Substitutions in a minibinder against a PqqD family protein

The surface covered by the binder, on a PqqD family protein from Bacilli, consisted of an exposed β-strand edge and neighboring helices in which hydrophobic side chains lay among acidic ones. Every structure and binding outcome described here was computed rather than measured.

Target sequence: MVRKVKRELKIINQDDGAMVLDKSRGIYFQVNAAGVIMLEGLSRGMTMDELVKKLENTFSIDYAQAKTDVNEFIDLLKEMELA

Starting 94-residue minibinder: MLEKFRKLLNSPNKKDLAKEGIKLSSEEAKEFLEKYPKLKKFLEENGISPDDYEAYKFSPKEDGPFEGLFLGNEDKKEYRLIIISKNYFVVFLQ

A model of the two together, with the target as the first chain:
């Protein structure tokens, strides 16, 4: 079981986030800046530790909260059938 | 996990969630958004005012960390399902 985004997504960056298209299902959704960092990082195969550090550095979020955010986001992606 | 959350993500019929959530008045929707300043700003930048939309609050998952907000305007055919966490949110469009 690989922690990868399992669908092809088109990510269109915006000022404070991204518009995301899942062409396989015709679903559009938007994420804010933290969401796009996590989505792009997971798509590129970043490790948990790399994602957590990137969130800490970008948003001044402490380690425990950043780890929680990443774990929660991965669970949400699973509910969306993207991971 | 709510069956309706999964159904919404995979269904074209977003309006059905309006029956499952708690309807918010415009004042209540504004109070809800005060808890989430980044989301409030995002909606303002996209021209979304609570005064122009029916709002419903829901829990995406039982015991889960997320809040859910549905905003709909039948006249404009605009619907947004929003999943909200502490530092991020996801907005599903019609």
């Amino acid at each position: 079981m690989v922690r990868k985004v399992k669908r092809e997504l088109k990510i269109i960056n915006q000022d404070d986030g991204a518009m995301v298209l899942d062409k396989s299902r015709g679903i559009y959704f938007q994420v804010n800046a933290a969401g796009v960092i996590m989505l792009e990082g997971l798509s590129r195969g970043m490790t948990m530790d790399e994602l957590v550090k990137k969130l800490e550095n970008t948003f001044s979020i402490d380690y425990a909260q950043a780890k929680t955010d990443v774990n929660e986001f991965i669970d949400l992606l699973k509910e969306m059938e993207l991971a | 996990m709510l069956e309706k959350f999964r159904k919404l993500l995979n269904s074209p019929n977003k309006k059905d969630l309006a029956k499952e959530g708690i309807k918010l008045s415009s004042e209540e929707a504004k109070e809800f958004l005060e808890k989430y300043p980044k989301l409030k700003k995002f909606l303002e930048e996209n021209g979304i005012s609570p005064d122009d939309y029916e709002a419903y609050k829901f829990s995406p998952k039982e015991d889960g960390p997320f809040e859910g907000l549905f905003l709909g305007n039948e006249d404009k055919k605009e619907y947004r399902l929003i999943i909200i966490s502490k530092n991020y949110f996801v907005v599903f469009l019609q």

The binder's fourth strand ran along target residues Tyr28 to Asn32, and the preceding loop met the target helix carrying Asp69, Glu72 and Leu76. Each design was made from the best binder so far, called the baseline. All substitutions were in the binder.

The first design combined F42L in helix 4, Y88N in the loop and F89Q in strand 4. Phe42 had touched target Gln30, and Phe89 target Asn32, while Tyr88 lay among target Met38, Asp69, Glu72 and Phe73. Relative to the baseline, predicted binding was far worse. No reliable pose emerged. Loss of the Tyr88 ring was a plausible cause, though not an isolated one.

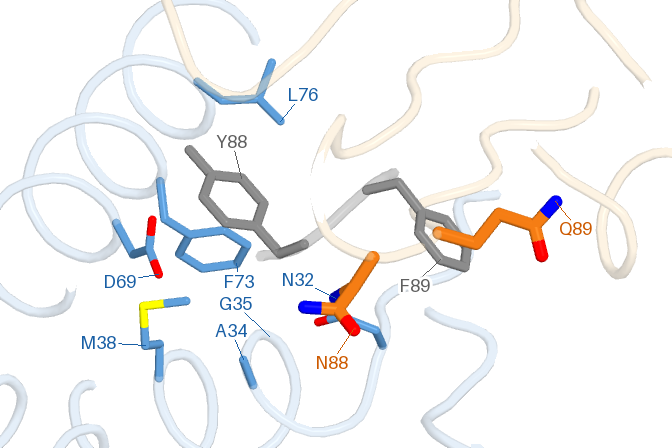
Y88N and F89Q near target Asn32, Met38 and Phe73, with old side chains gray, new ones orange and target residues blue. These views use one predicted model apiece and draw its polar contacts as dashes; the text counts only contacts that most of the models share.

N10H in helix 1 came with F42H and V91I. Asn10 had hydrogen-bonded to target Arg25, while Phe42 rested against target Gln30 and Val91 paired with its backbone. Recognition of the target was predicted to improve, and this design became the baseline. Ile91 kept the pairing, the histidines made little contact, and binder Phe89 gained a backbone hydrogen bond to target Asn32. The strand may have seated better, but no single substitution could be credited.

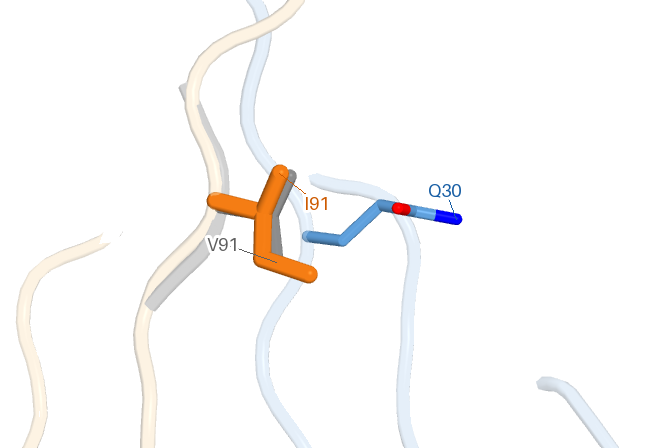
V91I beside target Gln30.

N87L, I91Y and L93Y altered the loop and strand 4. Asn87 had hydrogen-bonded to target Asn32 and Asp69, and Ile91 and Leu93 had contacted target Gln30. Our calculations indicated that the set disfavored complex formation. Leu87 reached target Ala34, Leu55 and Phe59 but lost the Asp69 hydrogen bond, and binder Tyr88 lost its bond to the backbone of target Phe73. The added hydrophobic contact apparently did not repay these polar losses.

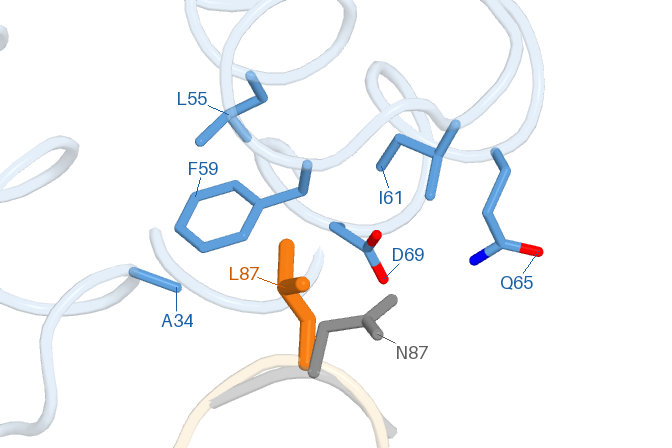
N87L among target Ala34, Leu55, Phe59 and Asp69.

Y88A removed the ring that lay against target Met38, Asp69, Glu72 and Phe73. Computed binding came out weaker than for the baseline. The binder shifted, leaving Ala88 against target Phe29 and Val31, and the loop lost hydrogen bonds to target Glu72 and Asn32. This suggested that a large side chain here anchored the loop.

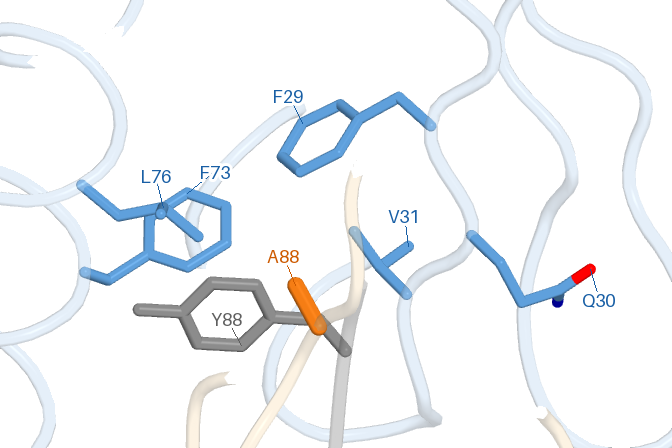
Y88A near target Phe29, Val31 and Phe73, with the earlier binder overlaid on the variant's pose.

Y88W enlarged the same residue, whose hydroxyl had bonded to the backbone of target Phe73. Relative to the baseline, it was predicted to bind better, and it was carried forward. Trp88 kept the tyrosine's packing partners, added target Leu76 and hydrogen-bonded to the backbone of target Asp69 instead. The indole probably filled the pocket more completely while still supplying a donor.

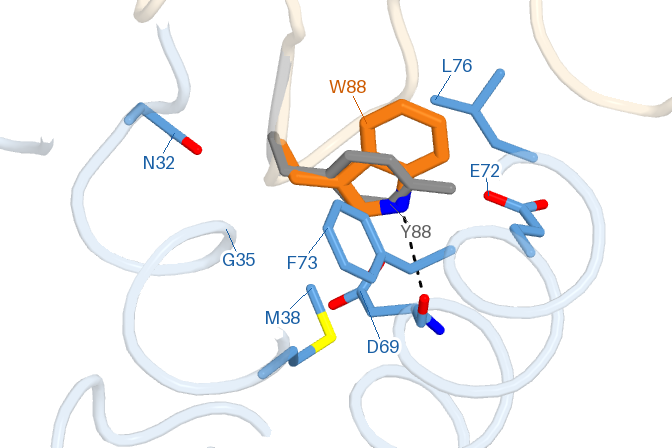
Y88W among target Met38, Asp69, Glu72, Phe73 and Leu76.

I91K placed a charge in strand 4, where Ile91 had paired with the backbone of target Gln30. Recognition was predicted to deteriorate sharply. The binder could not be placed with confidence, so contacts offered no explanation. Lysine favors strands less than β-branched isoleucine does and may have unsettled the pairing.

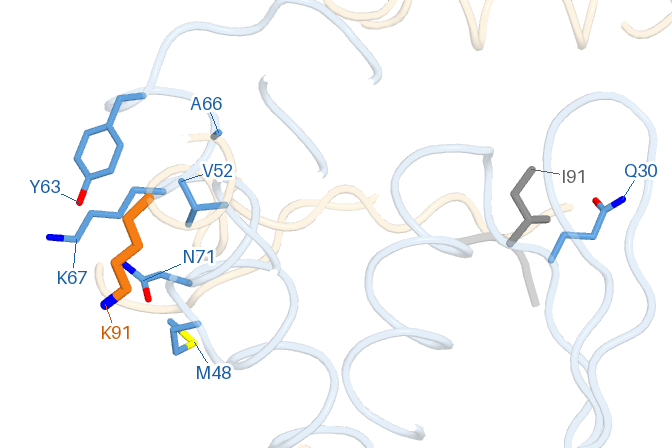
I91K near target Gln30, overlaid on the baseline pose.

F89M replaced a strand residue that both packed against and hydrogen-bonded to target Asn32. The calculations indicated a roughly neutral effect on complex formation, and the baseline was retained. Met89 preserved those contacts, probably because the hydrogen bonds used its main chain and the packing needed no ring.

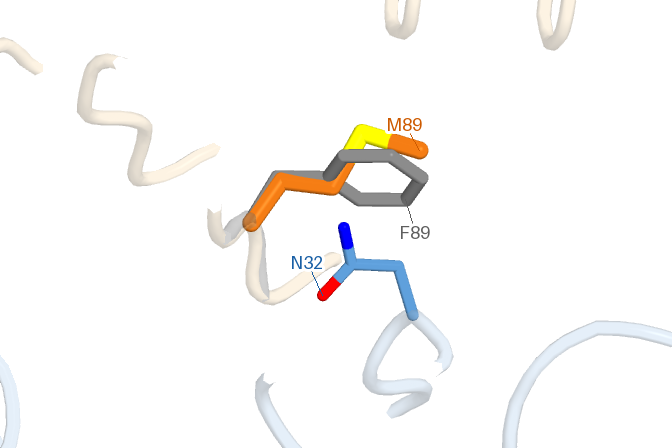
F89M beside target Asn32.

I83V in strand 3 accompanied V90L and I91V. Ile83 had touched target Leu76, Val90 target Phe29 and Leu76, and Ile91 the backbone of target Gln30. Modelled binding came out about equal to the baseline, which was kept. Those contacts persisted, and Leu90 also reached target Val31 and Met80. The patch seemed to tolerate modest changes in aliphatic size.

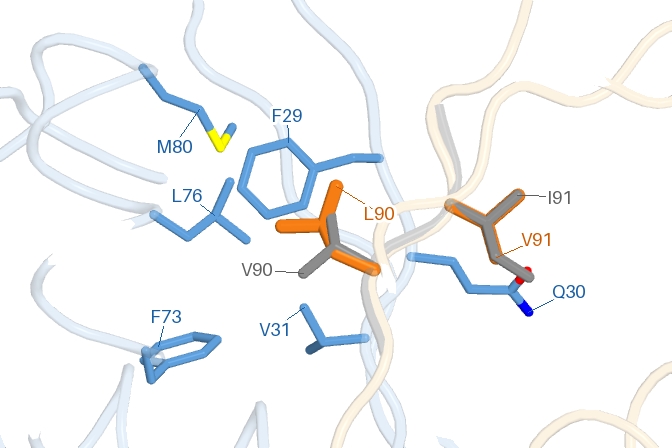
V90L and I91V near target Phe29, Gln30, Val31, Leu76 and Met80.

L2Y changed a helix 1 residue that rested on target Glu79. Relative to the baseline, predicted binding was about the same, and the substitution was not adopted. Tyr2 kept that contact and added target Met80, perhaps too peripherally to matter.

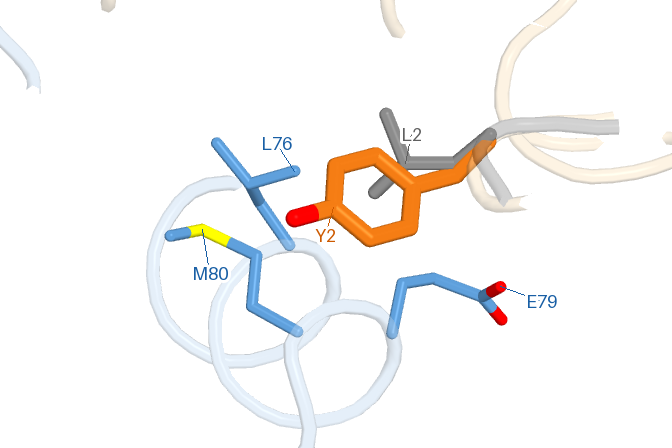
L2Y beside target Glu79 and Met80.

R6L, P60A and L93F were made together. Arg6 in helix 1 had leaned on target Ile27, whereas loop residue Pro60 only grazed target Glu79, and Leu93 target Met19 and Tyr28. Recognition was expected to deteriorate. Phe93 packed against target Met19 and Gln30, but Leu6 and Ala60 held no lasting contact. Losing the arginine's reach or the proline's rigidity may have outweighed the gain.

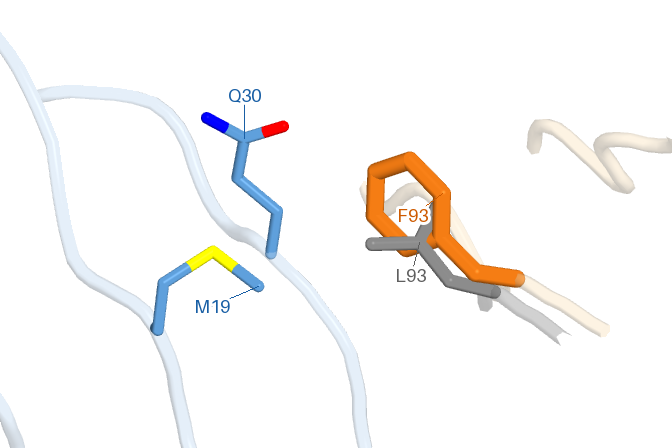
L93F beside target Met19 and Gln30.

K86Q removed a charge from the loop, where Lys86 had lain against target Gln65. Our calculations found it about neutral toward complex formation, and the baseline stood. Gln86 only brushed target Gln65 and Asp69, suggesting that the lysine contributed little despite the acidic surface nearby.

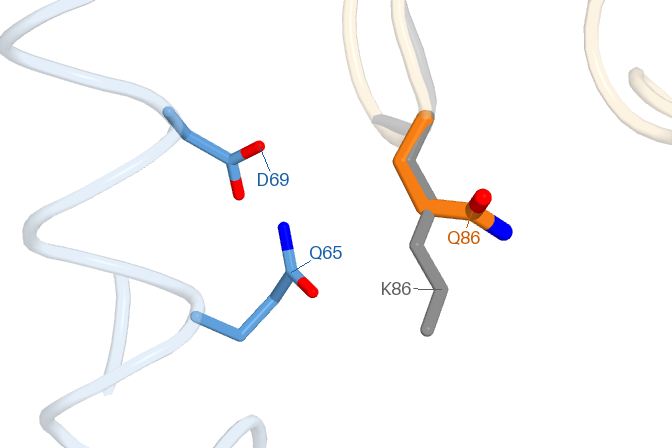
K86Q near target Gln65 and Asp69.

K61R, S85E and N87G all fell in loops. Lys61 had formed a salt bridge with target Asp75, Ser85 a hydrogen bond with target Glu72, and Asn87 bonds with target Asn32 and Asp69. Computed binding came out much weaker than for the baseline. Arg61 kept the bridge, but the hydrogen bonds disappeared and Glu85 sat near target Asp69. Charge repulsion and a looser loop probably acted together.

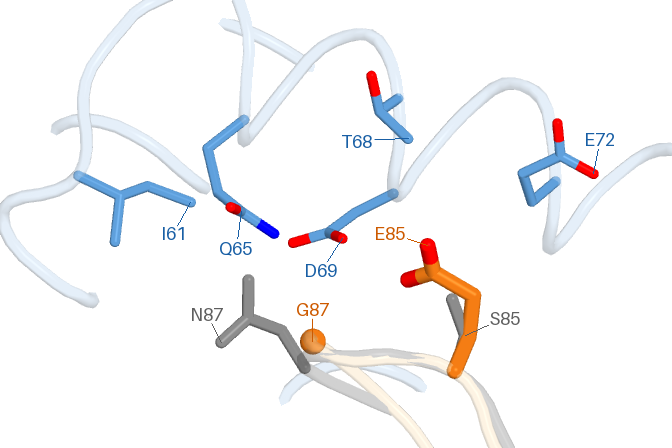
N87G and S85E near target Gln65, Asp69 and Glu72.

L2Q, S85P and I91F replaced residues that had contacted target Glu79, Glu72 and Gln30, respectively. Relative to the baseline, the design was predicted to bind far worse. It yielded no dependable pose. Proline could not supply the serine's hydrogen bond, and Phe91 may have disturbed the strand, but their effects were not separable.

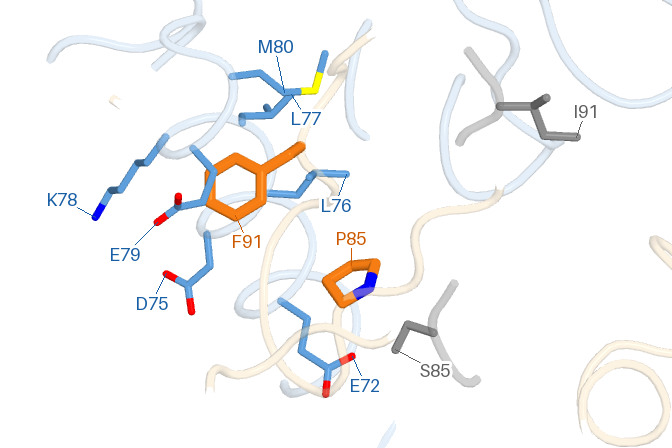
I91F and S85P overlaid on the baseline pose, with target Glu72, Leu76 and Glu79.

L93V shortened a strand residue that had only skimmed target Met19 and Tyr28. Recognition was predicted to continue essentially unaltered, and leucine was retained. Val93 lightly touched target Tyr28, consistent with a small role for this end of the strand.

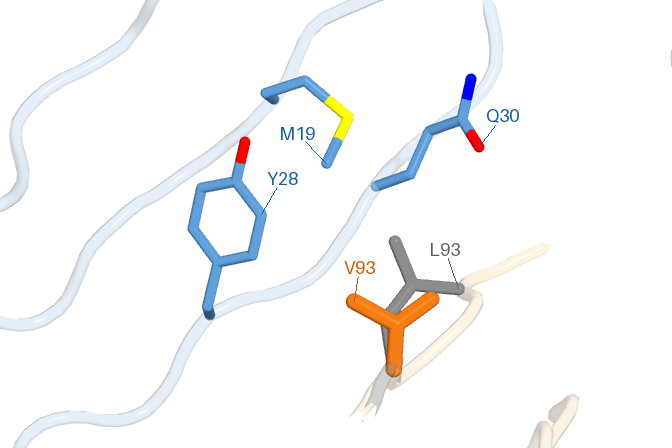
L93V near target Met19, Tyr28 and Gln30.

H42F was combined with P65I and F92N. His42 had grazed target Gln30, loop residue Pro65 had rested on target Glu72, and Phe92 in strand 4 had covered target Ile27, Phe29 and Met80. The calculations indicated that the set strongly disfavored complex formation. No trustworthy pose was obtained. Since the starting design had accommodated Phe42, likelier causes were a polar Asn92 facing a hydrophobic patch or the loss of Pro65.

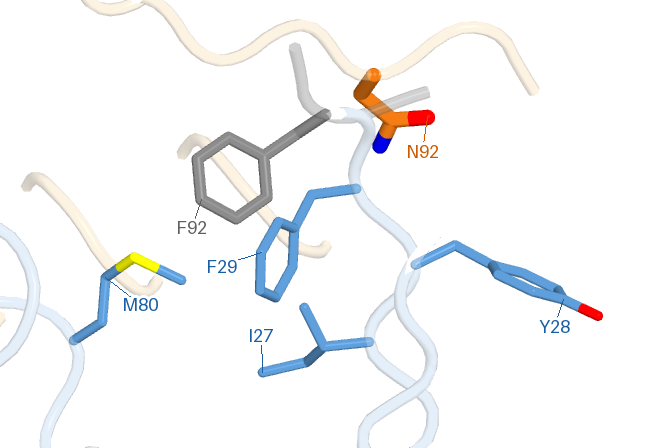
F92N overlaid on the baseline pose, near target Ile27, Phe29 and Met80.

N87F, I91V and F92L changed the asparagine bonded to target Asn32 and Asp69, the isoleucine paired with target Gln30, and the ring covering target Ile27, Phe29 and Met80. Modelled binding came out far weaker than for the baseline. In a different pose, Phe87 occupied the pocket around target Met38 and Phe73, Val91 lost its pairing, and Leu92 had no stable contact. Phe87 may have competed with binder Trp88 and pulled the strand out of register.

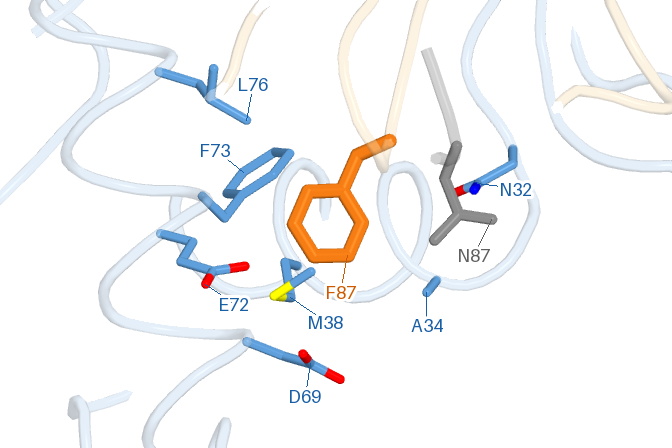
N87F near target Asn32, Met38 and Phe73, with the earlier binder overlaid on the variant's pose.

The best design overall carried N10H, F42H, Y88W and V91I. It was predicted to bind better than the starting design, with a confidently modelled interface.

Final sequence: MLEKFRKLLHSPNKKDLAKEGIKLSSEEAKEFLEKYPKLKKHLEENGISPDDYEAYKFSPKEDGPFEGLFLGNEDKKEYRLIIISKNWFVIFLQ

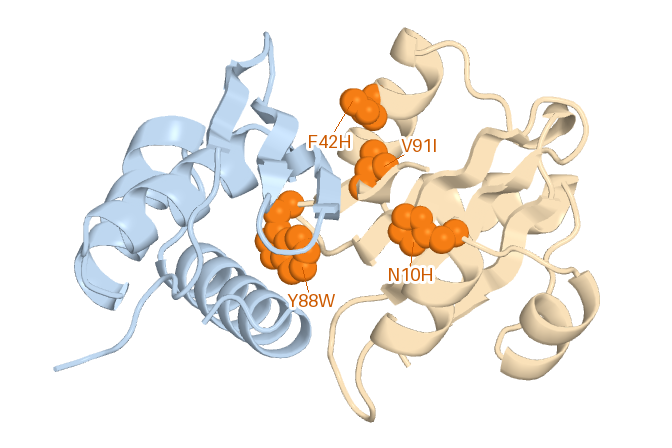
The final complex, with the target pale blue, the binder pale orange and side chains differing from the start as orange spheres.

The predictions favored a binder that paired its fourth strand with target Gln30 and Asn32 and filled the pocket at target Met38, Phe73 and Leu76 with a large aromatic residue at position 88, preferably tryptophan. They also favored a β-branched hydrophobic residue at binder position 91. On the less direct evidence of combined substitutions, they supported an aliphatic residue at 90, phenylalanine at 92, and Ser85 and Asn87 as neutral hydrogen-bond partners for target Glu72 and Asp69. Binder positions 2, 86, 89 and 93 tolerated the single substitutions tried. The predictions argued against a small residue at 88 or lysine at 91 and, less certainly, against acid or proline at 85, glycine or bulky hydrophobic residues at 87, aromatic residues at 91, and loss of the ring at 92.